# Contacts between a nanobody and a bacterial Aha1-like domain

The target was a bacterial protein containing an activator of Hsp90 ATPase homologue 1/2-like C-terminal domain.

Target sequence: MENSIHINTNIPAEPESVWQAITNPEHLNQIFEELQCHCEWTVGTKIQFTRQQDEHDLVVEKGEVIRVSAQNLLEYTSFPTQMGIEDDLENYIVVCYILLDNYDGTTHLSITQKGYNYVEGGLDRYIAAQKSWKKYLPKLIEHASNLNIKSKA

The binder was a nanobody, numbered here sequentially along its chain.

Starting sequence: QVQLVESGGGLVQAGGSLRLSCAASGFTDDIPSTYWYRQAPGKEREWVAAIPESSGTPRYADSVKGRFTISRDNAKNTVYLQMNSLKPEDTAVYYCNVLVQIGPTMYVGYWGQGTQVTVSA

A model of the two together, with the target as the first chain:
Amino acid sequence: MENSIHINTNIPAEPESVWQAITNPEHLNQIFEELQCHCEWTVGTKIQFTRQQDEHDLVVEKGEVIRVSAQNLLEYTSFPTQMGIEDDLENYIVVCYILLDNYDGTTHLSITQKGYNYVEGGLDRYIAAQKSWKKYLPKLIEHASNLNIKSKA
Amino acid sequence: QVQLVESGGGLVQAGGSLRLSCAASGFTDDIPSTYWYRQAPGKEREWVAAIPESSGTPRYADSVKGRFTISRDNAKNTVYLQMNSLKPEDTAVYYCNVLVQIGPTMYVGYWGQGTQVTVSA
């Protein structure tokens, strides 16, 4: 039995607005509350997510971009730097976002997170991810919808 | 602001017992998943025990299983490490670590300053 995140949802926003919500550092900061994203979103480049703590930027996640197709596909490896586990490739999971235009002003968003059965602390990371998406998926949807309204002005 | 204060370390003879405390402040809910680590001189920090935020089962490193017990008191926002049958090899600075989840793949770690445990032969 494989522990993996599979989320499928329709967002009342066009693909460009959804793409901005998952890639643009300003929007990620608002959705995930003080999160800073440092990534060019180019295949093979490193990604870092940081949060300011006590006047220092704390790295809370790092990884590497695997695939990117604007407004369609974003895939990257993910490692929780604060968890006290070894920074070895075997401890990285894979995060993938797929956007499909419904051609009615809405976007189908698929979120997958795979690899939990093969990493240290994987069960705990999987359970935490499920709980976290219950909190943050509604915020992502709402934020993308608000972006869509502003872009149509 | 989150603060973690470890206490309860000291000098003890082999076979003795100590109870470490990790008192947490600055959390609005019960203390999150909490870990004990230790670091002996010249060695890398190693994991000792974990207690999850919720109904999960505490976990222990093989080297301490059966001798150490981790527990929590949510009313006091404190996590304890009861250390029995202590050995000279348990000599280390013990650190409390709390992991706060801030996203689906992201955690913030808080660490205390550590408490020294010295086990004499």
């Amino acid at each position: 039995m494989e522990n993996s995140i599979h989320i499928n949802t329709n967002i009342p926003a066009e693909p460009e607005s959804v793409w901005q919500a998952i890639t643009n550092p300003e929007h990620l900061n608002q959705i995930f509350e003080e999160l800073q994203c440092h990534c060019e979103w180019t295949v093979g480049t490193k990604i870092q997510f940081t949060r300011q703590q006590d006047e220092h930027d704390l790295v809370v996640e790092k990884g590497e971009v695997i695939r990117v197709s604007a407004q369609n596909l974003l895939e990257y490896t993910s490692f929780p730097t604060q968890m006290g586990i070894e920074d070895d490739l075997e401890n990285y999971i894979v995060v993938c976002y797929i956007l499909l235009d419904n051609y009615d002003g809405t976007t189908h968003l698929s979120i997958t997170q795979k690899g939990y059965n093969y990493v240290e602390g994987g069960l705990d990371r999987y359970i935490a991810a499920q709980k976290s998406w219950k909190k943050y998926l509604p915020k992502l949807i709402e934020h993308a919808s608000n972006l869509n309204i502003k872009s149509k002005a | 602001q989150v603060q973690l204060v470890e206490s309860g370390g000291g000098l003890v003879q082999a076979g003795g017992s100590l109870r470490l405390s990790c008192a947490a402040s600055g959390f609005t809910d019960d203390i999150p998943s909490t870990y004990w680590y230790r670091q002996a001189p010249g060695k890398e920090r190693e994991w000792v025990a974990a207690i999850p935020e919720s109904s999960g089962t505490p976990r222990y490193a093989d080297s301490v299983k059966g001798r150490f017990t981790i527990s929590r008191d949510n009313a006091k926002n404190t996590v304890y490490l009861q250390m029995n049958s202590l050995k000279p090899e348990d000599t280390a600075v013990y650190y409390c670590n709390v992991l706060v989840q801030i996203g689906p793949t992201m955690y913030v770690g808080y660490w205390g300053q550590g408490t020294q445990v010295t086990v004499s032969a």

The site comprised helices, strands and loops of the target. Initially, the binder's CDR3 reached from the target's helical F32, S132 and W133, across strand residues F49, V60 and E61, to loop residues P80 and M83. All structures and binding outcomes below were computed, and none was measured. Each design was made from, and compared with, the best so far, termed the incumbent.

## CDR3, CDR2 and the target helices

The first design changed P to G at position 104 and G to E at position 109, both in CDR3. With these mutations, recognition of the target was predicted to deteriorate sharply. Binder P104 had rested against the target's F32, S132 and W133, and the backbone of binder G109 had hydrogen-bonded to the target's Q82. No reliable pose emerged, so neither mutation could be blamed individually.

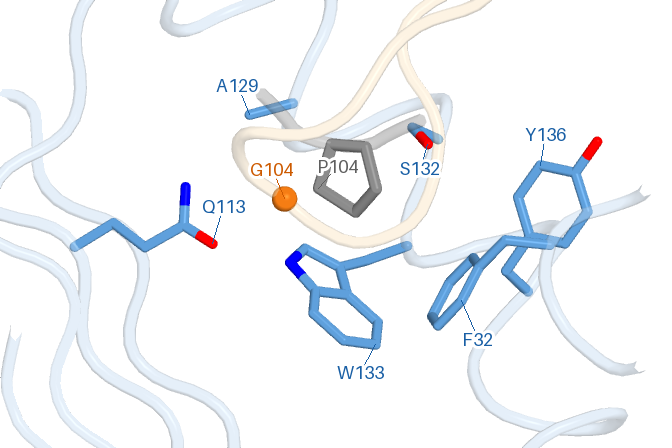
P to G at position 104 near the target's F32, S132 and W133, with the old side chain gray, the new one orange and target residues blue. Each close-up shows one of several predicted models, with close polar atoms joined by dashes; the text follows the consensus of the predictions, so the two can differ.

Changing S to Y at position 54 in CDR2 and G to A at position 103 pushed predicted binding upward. The serine had made no persistent contact, whereas the tyrosine lay along the target's D124, I127, A128 and K131. Its backbone hydrogen-bonded to D124, as did binder E53 and S55. The alanine gave up the glycine's backbone bond to the target's S132 and only grazed the surface. Anchoring CDR2 on the helix plausibly contributed, and both mutations were carried forward.

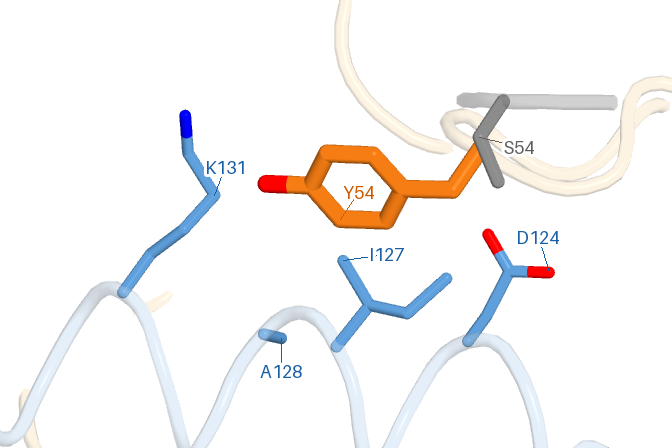
S to Y at position 54 beside the target's D124, I127, A128 and K131, with the old binder laid onto the new pose.

A design with P to N at position 52, L to Y at position 99 and A to Y at position 103 was modelled as a far weaker binder than the incumbent. Binder L99 had contacted the target's M83, while the other two residues had only skirted the helices. The new rings may have caused crowding, but no dependable pose was available to show it.

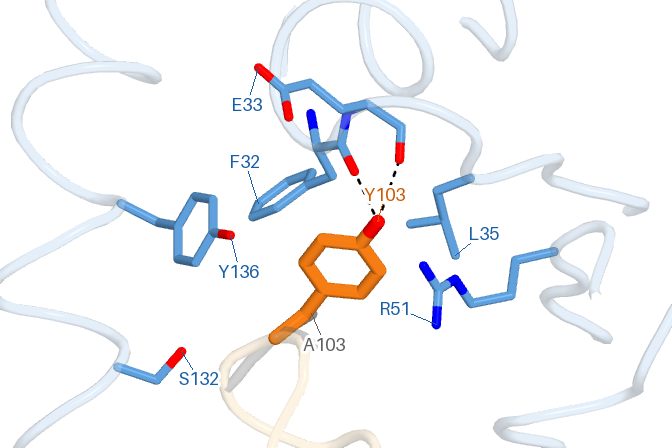
A to Y at position 103 near the target's F32, S132 and Y136.

The expected effect of Y to L at position 54 with Y to M at position 107 was much weaker binding. The methionine preserved the contacts with the target's P80 and M83, but the leucine retained only I127, and CDR2 lost its backbone bonds to the target's D124. A new salt bridge from binder E53 to the target's K131 evidently did not compensate. The helix may have needed a broad, flat ring.

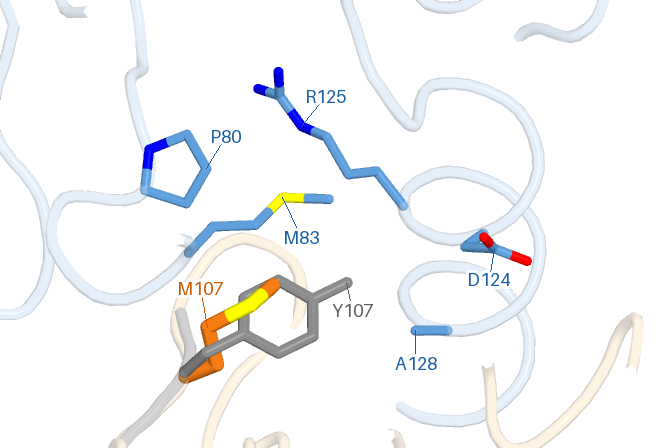
Y to M at position 107 beside the target's P80 and M83.

Upon changing P to I at position 58 and A to G at position 103, the complex was predicted to form less readily. Position 58 made no lasting contact in either form. The glycine regained its bond to the target's S132, while binder E53 and S55 each lost a bond to the target's D124. The alanine may therefore have helped indirectly, by restricting the loop, although it was not tested alone.

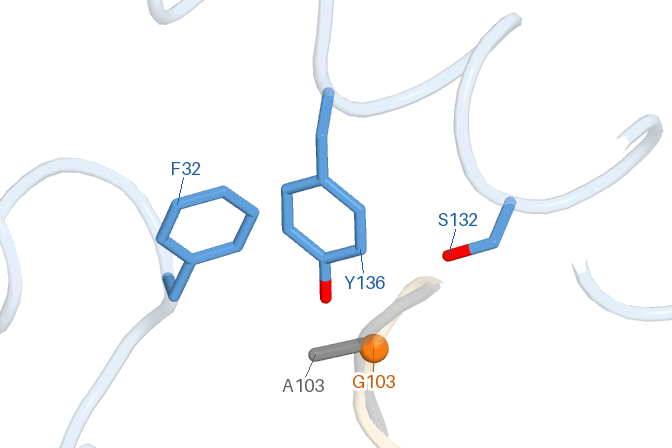
A to G at position 103 near the target's F32, S132 and Y136.

When P to L at position 104 accompanied Y to I at position 107, modelled recognition deteriorated severely, and the binder could not be placed with confidence. Rings that had rested on the target's F32 and W133, and on its P80 and M83, had both become branched chains. Hydrophobicity alone was apparently insufficient.

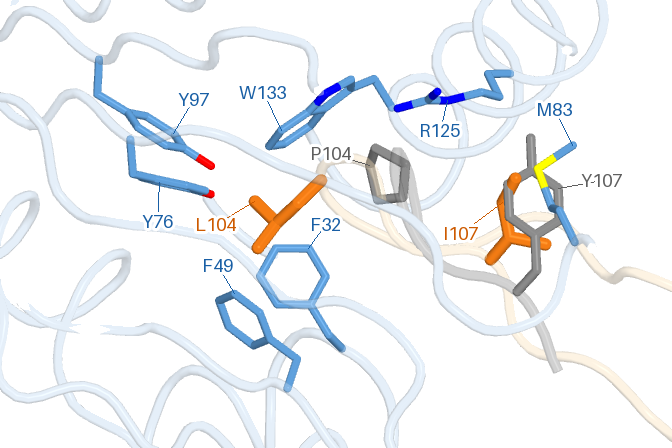
P to L at position 104 and Y to I at position 107, with the target's F32, M83 and W133.

## The surface around target M83 and D124

Together, P to L at position 32 in CDR1 and Q to N at position 101 in CDR3 moved predicted binding upward. Unlike the proline, the leucine reached the target's M83 and D124, offering a nonpolar partner to the methionine. The shorter amide stayed against the target's A128 but hydrogen-bonded to S132 instead of the A128 backbone. Either change could have supplied the gain, and both entered the incumbent.

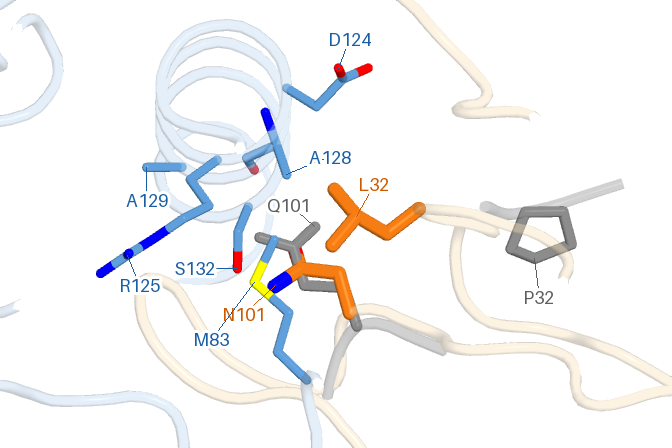
Q to N at position 101 and P to L at position 32, beside the target's M83, D124, A128 and S132.

A variant with P to E at position 52, P to I at position 104 and G to S at position 109 was a weaker binder by prediction. The glutamate brought negative charge close to the target's D124, probably incurring repulsion. The isoleucine kept the proline's partners and added the target's Y136, whereas the serine lost the glycine's backbone bond, by then made to the target's Q53.

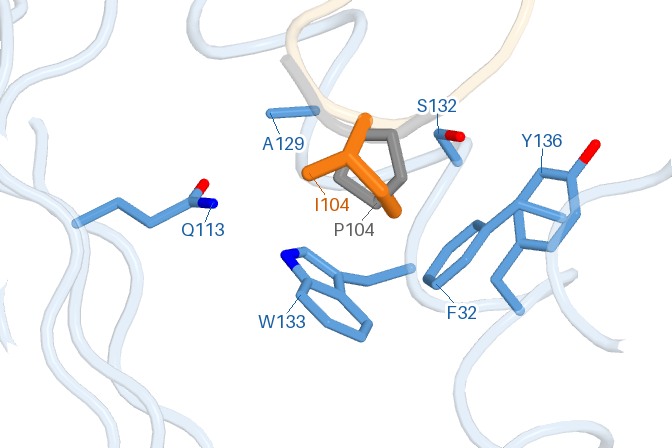
P to I at position 104 among the target's F32, S132, W133 and Y136.

The computed effect of Y to E at position 35 in CDR1 with L to I at position 99 was neither stronger nor weaker binding. Where the tyrosine had brushed the target's M83, the glutamate hydrogen-bonded to the G84 backbone. The isoleucine held the target's M83 but released Q82. These exchanges may have balanced, and the incumbent stood.

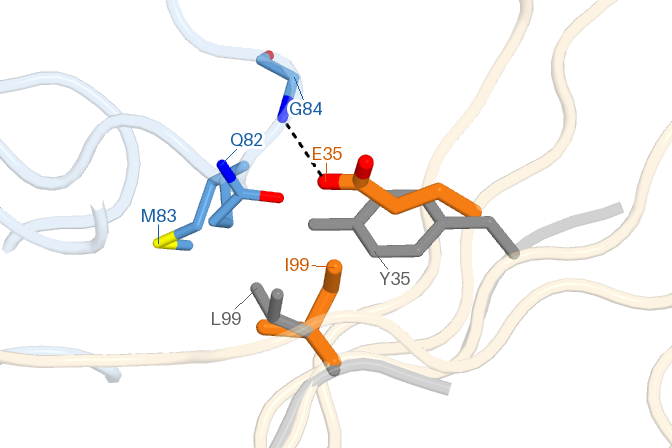
L to I at position 99 and Y to E at position 35, beside the target's Q82, M83 and G84.

After D to E at position 30 and P to Y at position 52, the modelled complex formed about as readily. The longer acid reached the target's K131. The tyrosine, replacing a proline that had scarcely met the target's D124, contacted M83, G121 and D124 and hydrogen-bonded to E120. The contacts did not explain the absence of a gain, and neither mutation was kept.

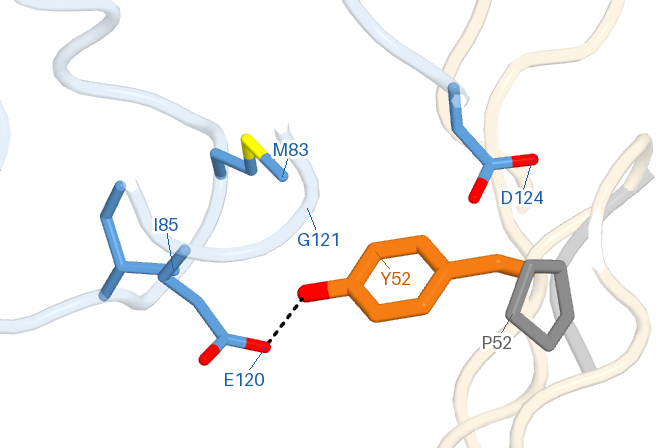
P to Y at position 52 near the target's M83, E120, G121 and D124.

With P to Y at position 52, P to T at position 58 and L to V at position 99, recognition was predicted to improve. The tyrosine again bonded to the target's E120 and covered G121 and D124. Position 58 remained without stable contact, and the smaller valine kept the target's M83 but not Q82. Binder Y35 now bonded to the target's G84 backbone, and binder L32 reached the target's R125. Given the preceding result, the tyrosine's benefit, if any, seemed to depend on context. All three mutations were retained.

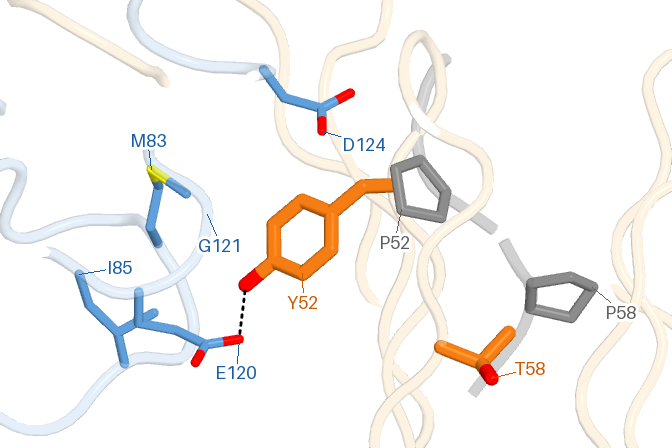
P to Y at position 52 and P to T at position 58, with the target's E120, G121 and D124.

## CDR3 and the flanking contacts of CDR1 and CDR2

Changing V to N at position 99 and P to W at position 104 drove predicted binding steeply downward. The asparagine still met the target's M83, and the tryptophan still met its F32 and W133, adding a backbone bond to S132. These contacts hardly explained the loss, though a polar amide against methionine, or an indole in place of rigid proline, may have been costly.

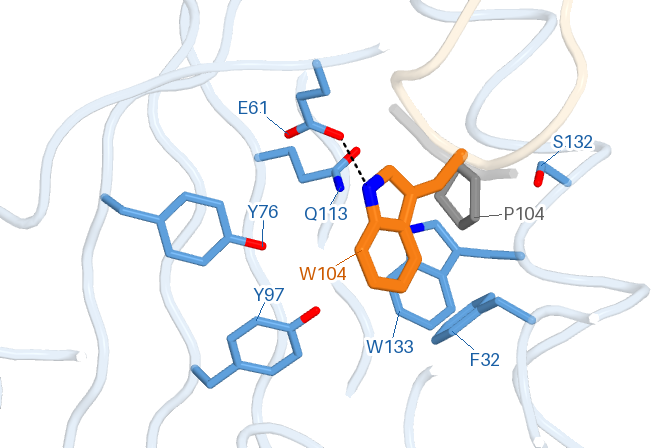
P to W at position 104 beside the target's F32, S132 and W133.

Relative to the incumbent, a design with Y to I at position 52 and T to S at position 105 was computed to bind far more weakly. The isoleucine, lacking a hydroxyl, lost the target's E120 and G121 and kept only D124. The serine bonded to the target's Q113 instead of E61. Binder Y35 also left the target's G84, suggesting disturbance beyond the mutated positions.

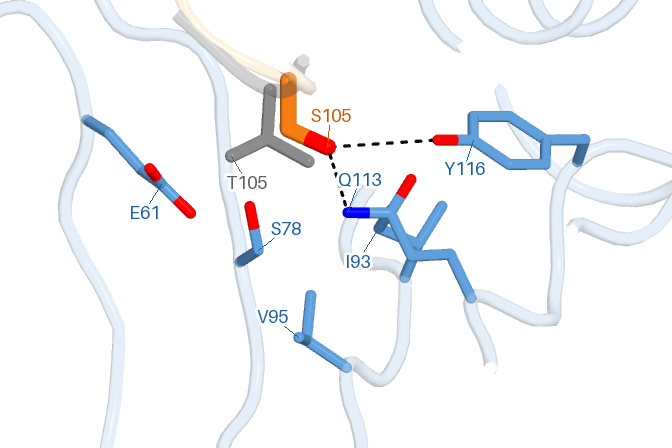
T to S at position 105 near the target's E61 and Q113.

The expected effect of Y to V at position 35 with V to F at position 108 was essentially unchanged binding. The valine forfeited the bond to the target's G84, while the phenylalanine turned glancing contacts into packing against the target's R51, Q53 and L58. One change may have offset the other.

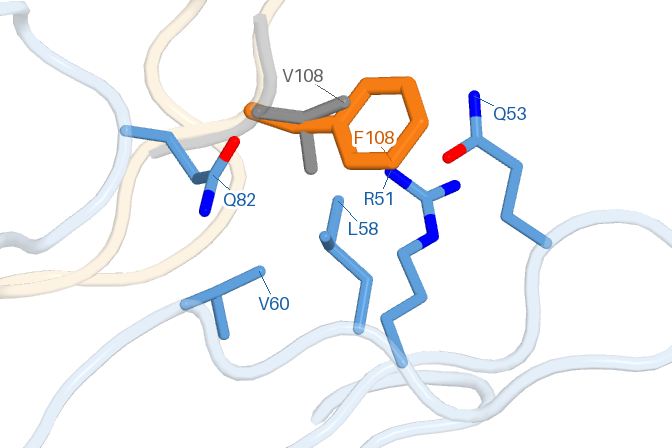
V to F at position 108 beside the target's R51, Q53 and L58.

Upon Y to R at position 52 and V to I at position 108, the complex was predicted to form less readily. The arginine made a salt bridge with the target's E120 but lost G121, and the isoleucine settled against the target's Q53, L58 and V60. Complementary charge apparently did not replace the ring, although the pairing left this uncertain.

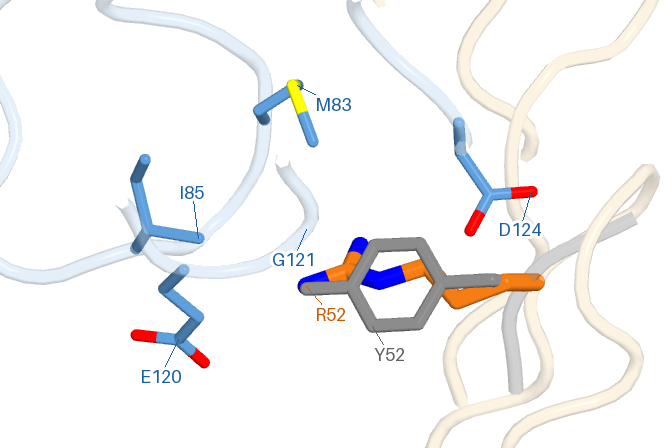
Y to R at position 52 near the target's E120, G121 and D124.

With T to N at position 105 and V to N at position 108, modelled recognition continued largely unaltered. The first amide exchanged the target's E61 for hydrogen bonds to Q113 and Y116, and the second bonded to the target's Q53. The E61 bond thus appeared replaceable.

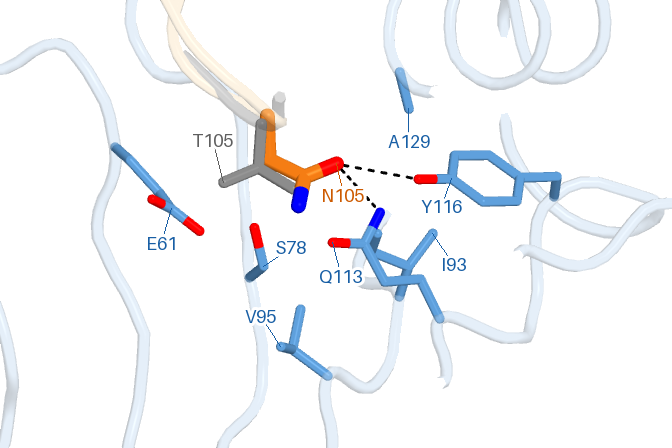
T to N at position 105 among the target's E61, Q113 and Y116.

Combining L to N at position 32 with P to Y at position 104 shifted predicted binding in neither direction. The asparagine traded the leucine's packing for a bond to the target's D124 backbone. The tyrosine left the target's F32, kept W133, reached H27, L28 and Y136, and made new hydrogen bonds. Meanwhile, binder Y54 lost much of its helix contact, perhaps cancelling these gains.

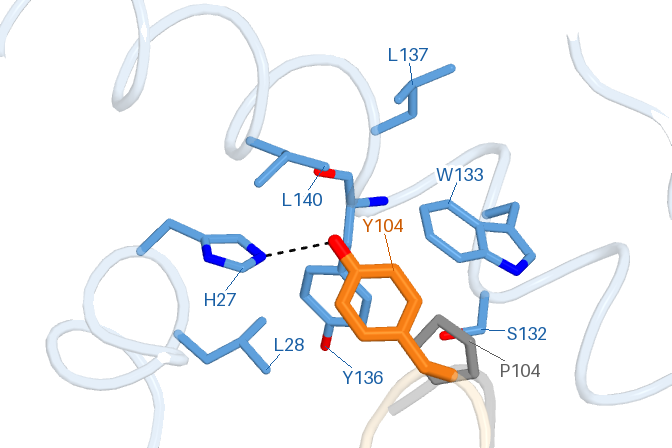
P to Y at position 104 beside the target's H27, L28, W133 and Y136.

A variant carrying Y to R at position 52 and Y to S at position 107 was modelled as a much weaker binder. The arginine again paired with the target's E120, but the serine only skimmed the target's P80 and M83, which the ring had covered. Since the loss exceeded that of the earlier arginine design, removing this ring probably contributed.

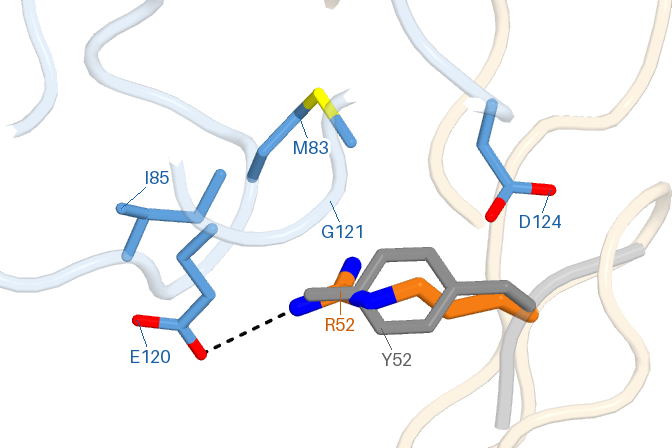
Y to R at position 52 beside the target's E120, G121 and D124.

## The interface as a whole

The best design carried binder residues L32, Y52, Y54, T58, V99, N101 and A103. It was predicted to bind far better than the starting nanobody, with a confidently modelled interface.

Final sequence: QVQLVESGGGLVQAGGSLRLSCAASGFTDDILSTYWYRQAPGKEREWVAAIYEYSGTTRYADSVKGRFTISRDNAKNTVYLQMNSLKPEDTAVYYCNVVVNIAPTMYVGYWGQGTQVTVSA

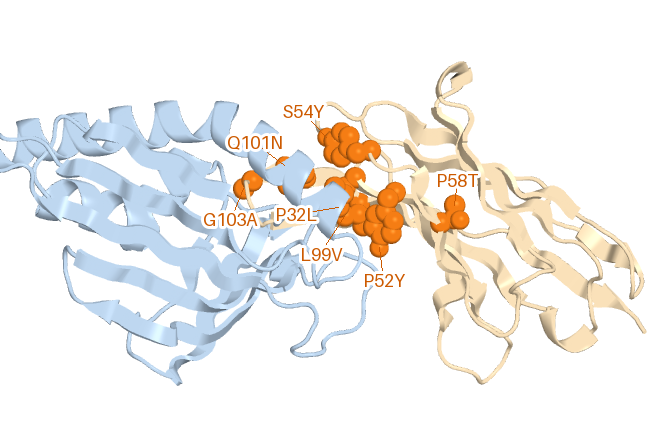
The final complex, with the target pale blue, the binder pale orange and side chains differing from the start as orange spheres.

Because mutations were always combined, individual preferences remained inferences. The predictions favored tyrosines at binder positions 52 and 54, covering the target from E120 to K131, with CDR2 hydrogen bonds to D124. Around the target's M83, they favored leucine at position 32, a compact aliphatic residue at 99 and tyrosine at 107. The preferred CDR3 also had alanine at 103, asparagine at 101 against the target's A128, and proline at 104 against its F32 and W133, where tyrosine was the only replacement in a design that held level. Binder I102 and M106, never varied, supplied nonpolar contact with the target's strands, while positions 35 and 108 appeared tolerant. The predictions argued against an acid at position 52 beside the target's D124, and against replacing the rings at 52, 54 or 107 with nonaromatic side chains, even when a salt bridge was gained.